# Designing a minibinder against Embleya RelE

The target is the toxin RelE from Embleya, or possibly one domain of it. The binding site is a face of beta strands, bordered by loops and short stretches of helix.

Target sequence: MSYLVVYDAPAARQKAGLPQPAVAALNDLESALERDPWSVGGRMHSGLKTMREVAFGAFGFITFVIEDNRVRVSVMNVVWTG

Starting minibinder, 63 residues: MTHEELFEEARKKLTPEEMKDFESVLKRVIRARGKKSVEDLTPERFSSFVDWMISAIEIARRQ

Modelled complex:
């Protein structure tokens, strides 16, 4: 039914260091990813349909990979500059 | 490893199109951190970027 959002170890460390406004925005993004990751963000320029990036909040973006065969979204990197 | 060696390692493992994605995300990371070029990242930080980008692309290839 819904996707499981997981964080690769480096991304989890990046998430743990986020300030509260970033956490709130990322939680909203996580909910969208759980419901339908294919509607979130945009694919890269290559033919890789499942690797995507998306902005969150005013100063953040993530890179994630959709694994349909596992019903899972793997967040590979979290950036927040604010 | 030097920045040049790390960049060449990525080029050996990625297609030209995947390398465009690698460079696009790299530019976004450099800009987000207020830097001008990859040379402003430490070799350790650039190595980390290379590792997770290659991992992400390899996972995406299998889907």
């Amino acid at each position: 039914m819904s996707y499981l959002v997981v964080y690769d170890a480096p991304a989890a460390r990046q998430k743990a260091g986020l300030p509260q406004p970033a956490v709130a925005a990322l939680n909203d993004l996580e909910s969208a990813l759980e419901r339908d990751p294919w509607s979130v963000g945009g694919r890269m320029h290559s033919g890789l349909k499942t690797m995507r990036e998306v902005a969150f909040g005013a100063f953040g973006f993530i890179t994630f990979v959709i694994e349909d065969n596992r019903v899972r979204v793997s967040v590979m990197n979290v950036v927040w500059t604010g | 490893m030097t920045h040049e060696e790390l960049f060449e390692e990525a080029r050996k493992k990625l297609t030209p199109e995947e390398m465009k994605d690698f460079e696009s995300v790299l530019k976004r990371v450099i800009r987000a951190r207020g830097k001008k070029s990859v040379e402003d990242l430490t070799p350790e930080r650039f190595s980390s970027f290379v590792d997770w980008m290659i991992s992400a692309i390899e996972i995406a290839r299998r889907q």

All structures here come from modelling, and effects on binding are predicted from those modelled interfaces, not measured. The binder meets the target with its second and third helices. Each candidate is made from, and compared with, the best design so far, called the parent.

## The second helix

Q: What do E17D and E18R do together?

A: Predicted affinity falls. In the parent, binder E17 rests on target S46 and E18 on target L48. The candidate has no reliable pose, so the shortened side chain and the reversed charge cannot be judged separately.

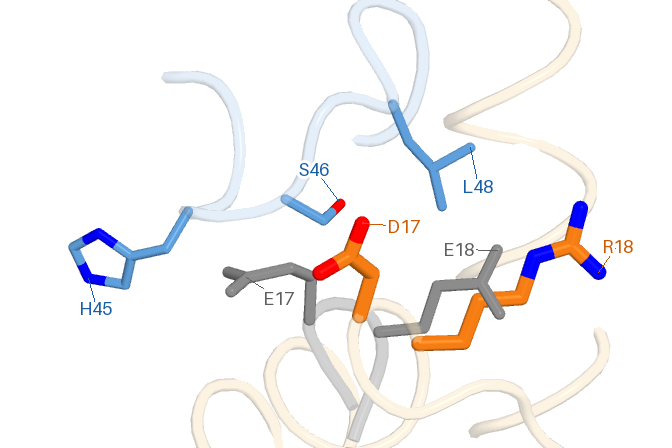
E17D and E18R overlaid on the parent's pose near target H45, S46 and L48, with old side chains gray, new ones orange and target residues blue. In every panel, a dashed line is a polar contact in that particular model; the text counts only contacts that most of the models share.

Q: How does R28Q fare?

A: It is predicted to bind more weakly. Binder R28 forms a salt bridge with target E53 and lies against F61. Glutamine's placement is uncertain, but being neutral it cannot supply that bridge, a likely cause.

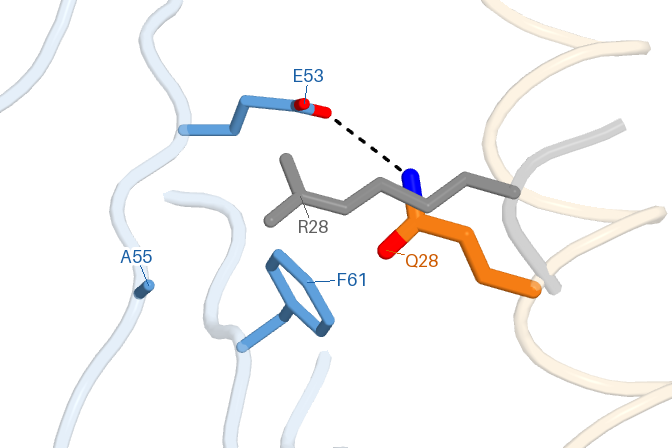
R28Q beside target E53, A55 and F61.

Q: What about E18L with R28W?

A: Predicted affinity drops, and no dependable pose emerges. Leucine and tryptophan could in principle suit target L48 and F61, but the charge pairing with E53 is gone. Either mutation may contribute.

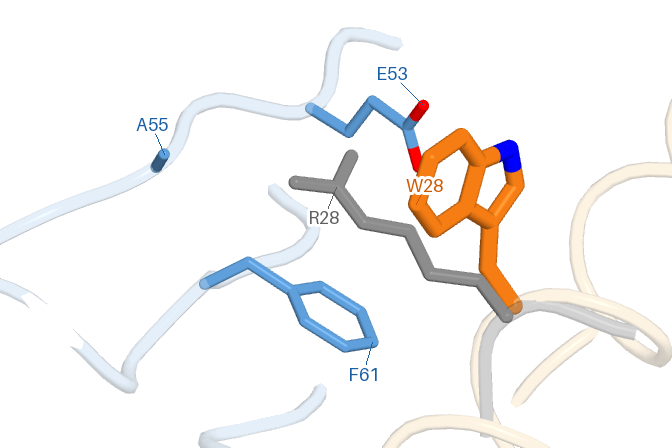
R28W overlaid on the parent's pose near target E53, A55 and F61.

Q: What follows from R28S with A32R?

A: Weaker binding is predicted, with an unresolved pose. Serine gives up the salt bridge, while arginine replaces an alanine that grazes target F61, V79 and T81. That largely nonpolar patch may be a poor home for a charge.

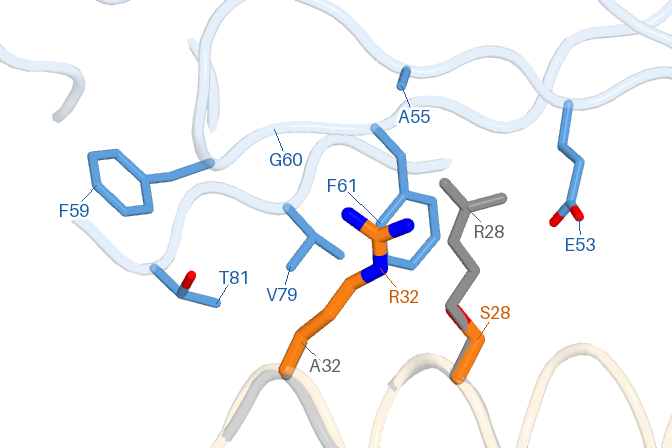
R28S and A32R overlaid on the parent's pose near target E53, F61, V79 and T81.

## The third helix and its neighbors

Q: What is the effect of S55G with A56Q?

A: Predicted affinity falls sharply. Binder S55 only brushes target M76, whereas A56 nestles against M51 and M76. Glutamine may crowd these methionines and glycine may loosen the helix, though no trustworthy pose confirms either idea.

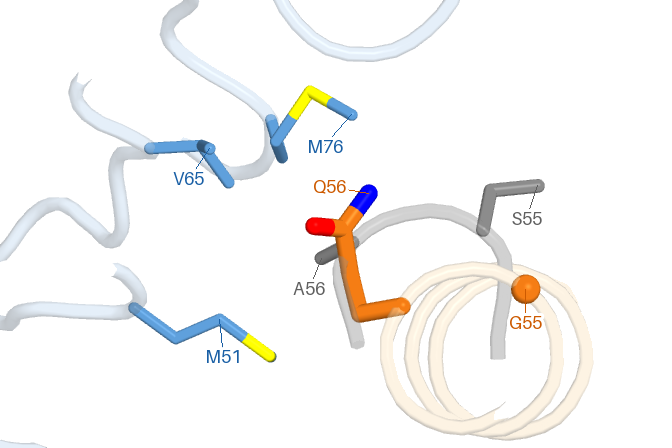
S55G and A56Q near target M51, V65 and M76.

Q: What does I59L do?

A: This candidate is predicted to bind much more tightly and becomes the parent. Leucine keeps isoleucine's contacts with target V65 and E67 but leaves M76. Binder A60 reaches V65 and the A32 backbone hydrogen-bonds to T81, while M53 leaves target M51. Leucine, which branches farther from the backbone, may let the helix settle better.

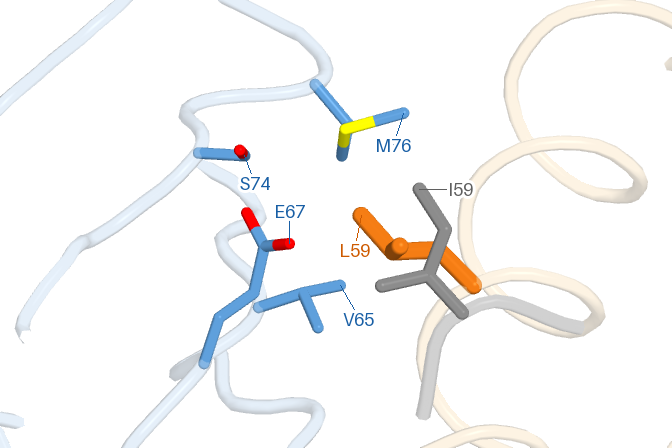
I59L among target V65, E67, S74 and M76.

Q: How does R61H compare?

A: A large fall in affinity is predicted. Histidine sits against target L48, which arginine only skims, but binder E18 loses its own contact there. Perhaps R61 helps position the oppositely charged E18.

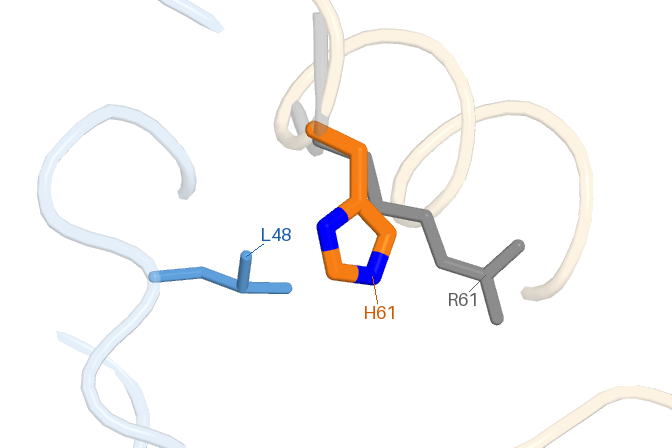
R61H next to target L48.

Q: What happens with A60P?

A: Predicted affinity falls steeply, and the pose is uncertain. Binder A60 touches target L48 and V65, and its backbone hydrogen-bonds to T50. Proline disrupts helices and may distort this arrangement.

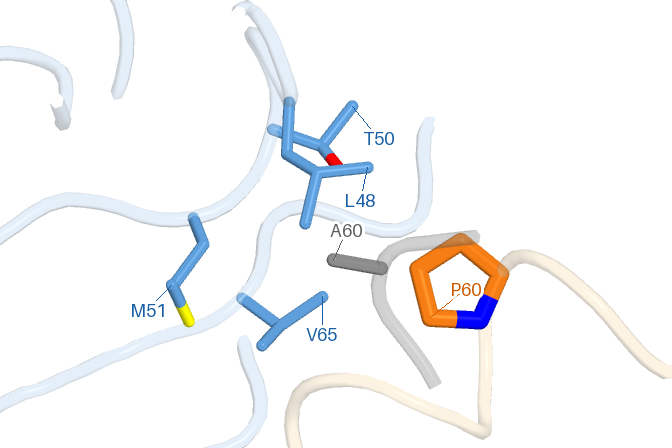
A60P overlaid on the parent's pose near target L48, T50, M51 and V65.

Q: What comes of V25E with W52I?

A: Predicted affinity rises greatly, and both mutations are kept. Isoleucine trades tryptophan's contacts with target T63 and M76 for P10, still touching N77 but without a hydrogen bond. Binder M53, A56 and A60 gain contact with M51, although the E17 contact and A32 hydrogen bond lapse.

A smaller residue 52 may let the helix sit closer. Binder E25 keeps valine's contact with M44 but brings a like charge near target E53. Neither mutation is tested alone.

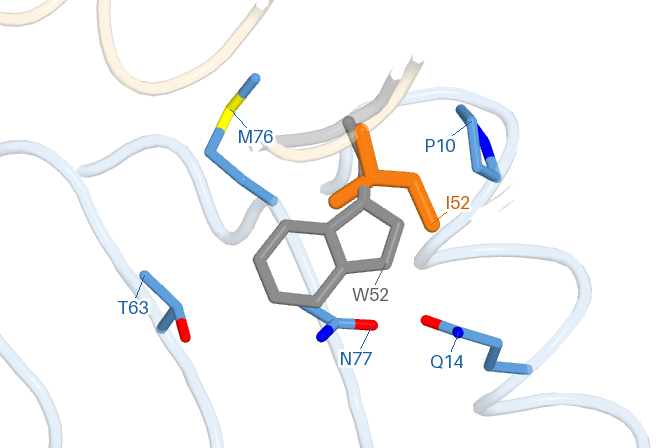
W52I among target P10, Q14, T63, M76 and N77.

Q: How does I57A turn out?

A: It is predicted to bind far more weakly, with no settled pose. Binder I57 lies against target L48 and M51, and alanine is probably too short to cover this hydrophobic pair.

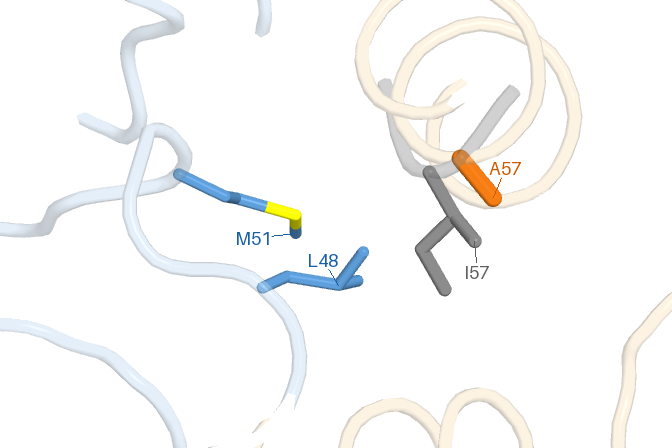
I57A overlaid on the parent's pose near target L48 and M51.

Q: And I52L with A60P?

A: Again predicted affinity plunges and the pose is unclear. The parent's I52 contacts target P10 and N77, and A60 contacts L48, T50, M51 and V65. Proline is costly alone in an earlier parent, so this says little about leucine.

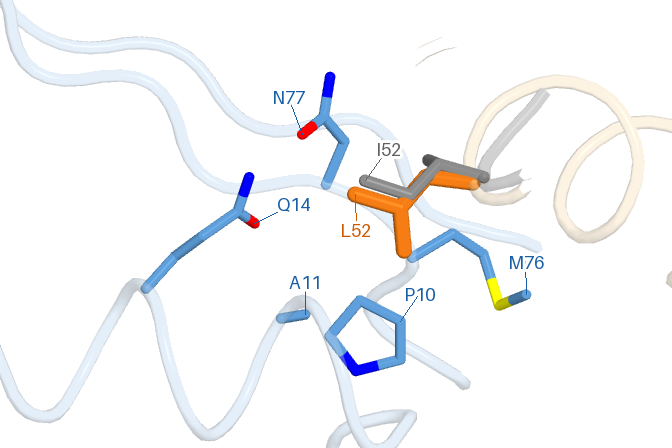
I52L overlaid on the parent's pose near target P10, M76 and N77.

## The binder's tail and the strand face

Q: What results from E25T with Q63W?

A: Much weaker binding is predicted. Threonine leaves target M44, hydrogen-bonds to E53 and touches F61. At the binder's tail, tryptophan keeps glutamine's contact with E67 but exchanges T50 for R70. Binder M53 and A56 leave M51, and R28 stops packing on E53, though a few contacts form elsewhere. The bulky ring may suit this polar edge poorly, but its effect is not isolated.

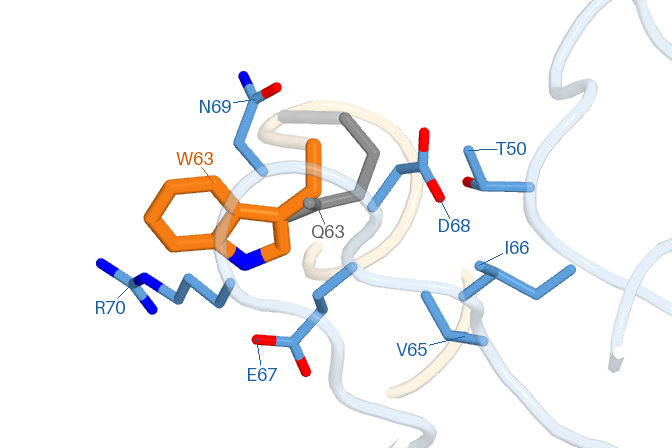
Q63W near target T50, E67 and R70.

Q: What does Q63N do?

A: Predicted affinity is essentially unchanged, and the parent stays. The shorter amide holds on to target E67 but not T50, while binder L59 picks up M76. The tail's contact with T50 thus looks dispensable.

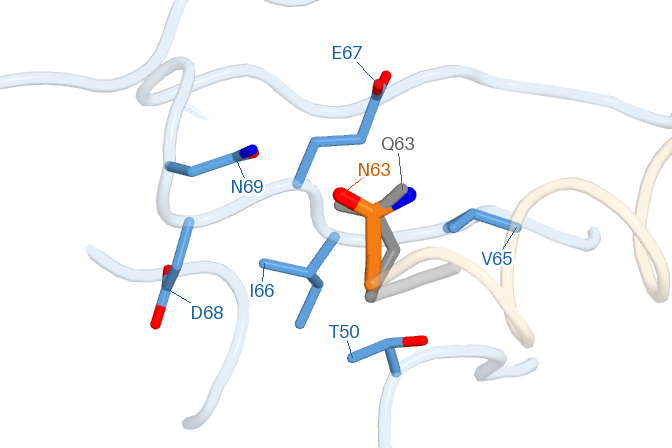
Q63N near target T50 and E67.

Q: How do E25Q and L59I fare together?

A: Predicted affinity declines. Glutamine stays on target M44, removes the like charge and hydrogen-bonds to E53 and T63. Binder residues 52 and 59 both gain M76. These contacts do not explain the loss, but undoing the favorable I59L plausibly does.

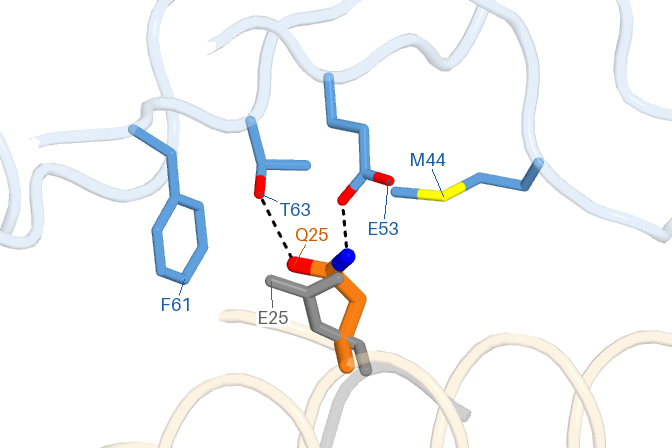
E25Q among target M44, E53, F61 and T63.

Q: What about E25T with A32V?

A: The pair is predicted to bind more tightly and is carried forward. Threonine again replaces the like charge with a hydrogen bond to target E53 and touches F61. Where alanine grazes F61 and T81, valine packs against both, plus V79 and W80, and binder V29 reaches V79.

The M51 contacts and R28 packing lost with E25T and Q63W are lost here too, so they alone cannot explain that result. E25T's partner mutation evidently matters, with valine plausibly filling a hydrophobic patch.

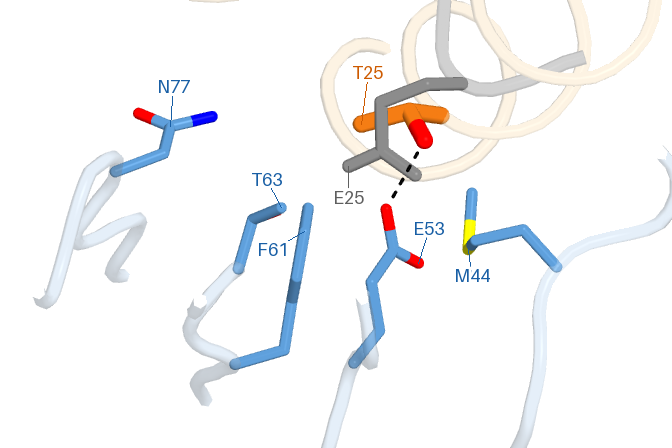
E25T among target M44, E53, F61 and T63.

Q: What follows from L59V with R61N?

A: Predicted affinity goes down. Valine still meets target V65 and E67, but asparagine has no lasting target contact. As with R61H, binder E18 leaves L48. That loss or valine's shape could be responsible.

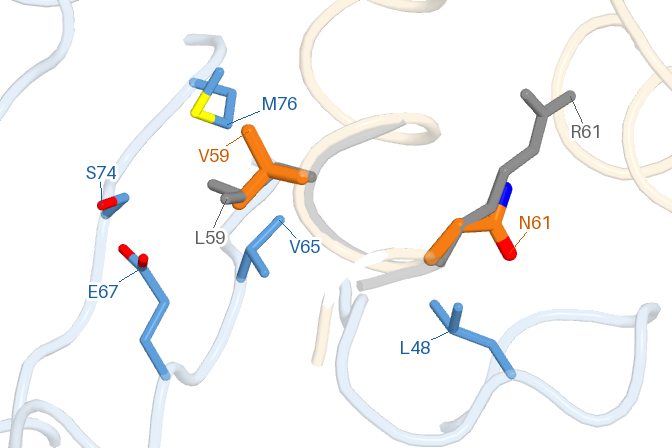
L59V and R61N near target L48, V65, E67 and M76.

Q: What do E17Y and Q63F do?

A: The candidate is predicted to bind more weakly. Tyrosine keeps the contact with target S46. Phenylalanine stays on E67 and moves from T50 to N69 and R70, while binder R62 comes near the like-charged R70. Repulsion may contribute, though neither mutation is isolated.

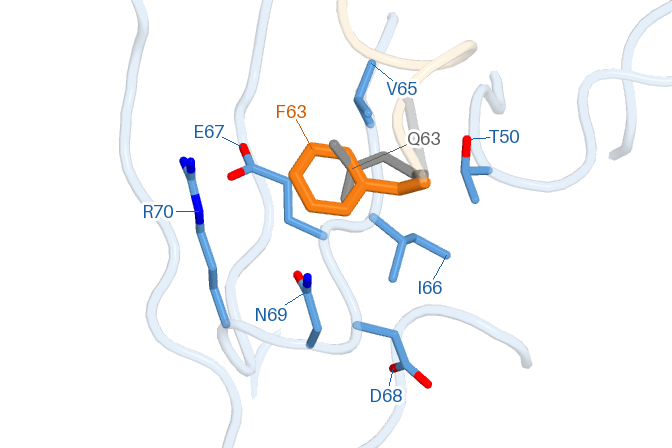
Q63F near target T50, E67, N69 and R70.

## The whole interface

The best design carries V25T, A32V, W52I and I59L, and is predicted to bind far more tightly than the start.

Final sequence: MTHEELFEEARKKLTPEEMKDFESTLKRVIRVRGKKSVEDLTPERFSSFVDIMISAIELARRQ

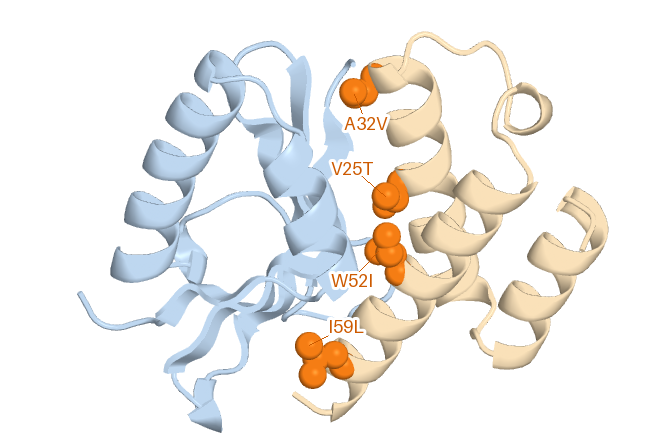
The final complex, with the target pale blue, the binder pale orange and side chains that differ from the start as orange spheres.

On the binder's second helix, the predictions favor arginine at 28 and a small hydrogen-bonding residue at 25, both facing target E53, with valine at 32 against F61, V79 and W80. Binder D21, never varied, hydrogen-bonds to the target loop at H45 and S46.

On the third helix, they favor aliphatic side chains: leucine at 59 against target V65 and E67, isoleucine at 57 against L48 and M51, and alanines at 56 and 60. Isoleucine at 52 also appears suitable, although, like the choices at 25, 32 and 56, it is supported only by paired mutations.

The predictions argue for keeping E18 and R61 near target L48 and an amide side chain at 63. They argue against removing the charge at 28, trimming 57 to alanine, placing proline at 60 and, less certainly, ending the binder with an aromatic residue.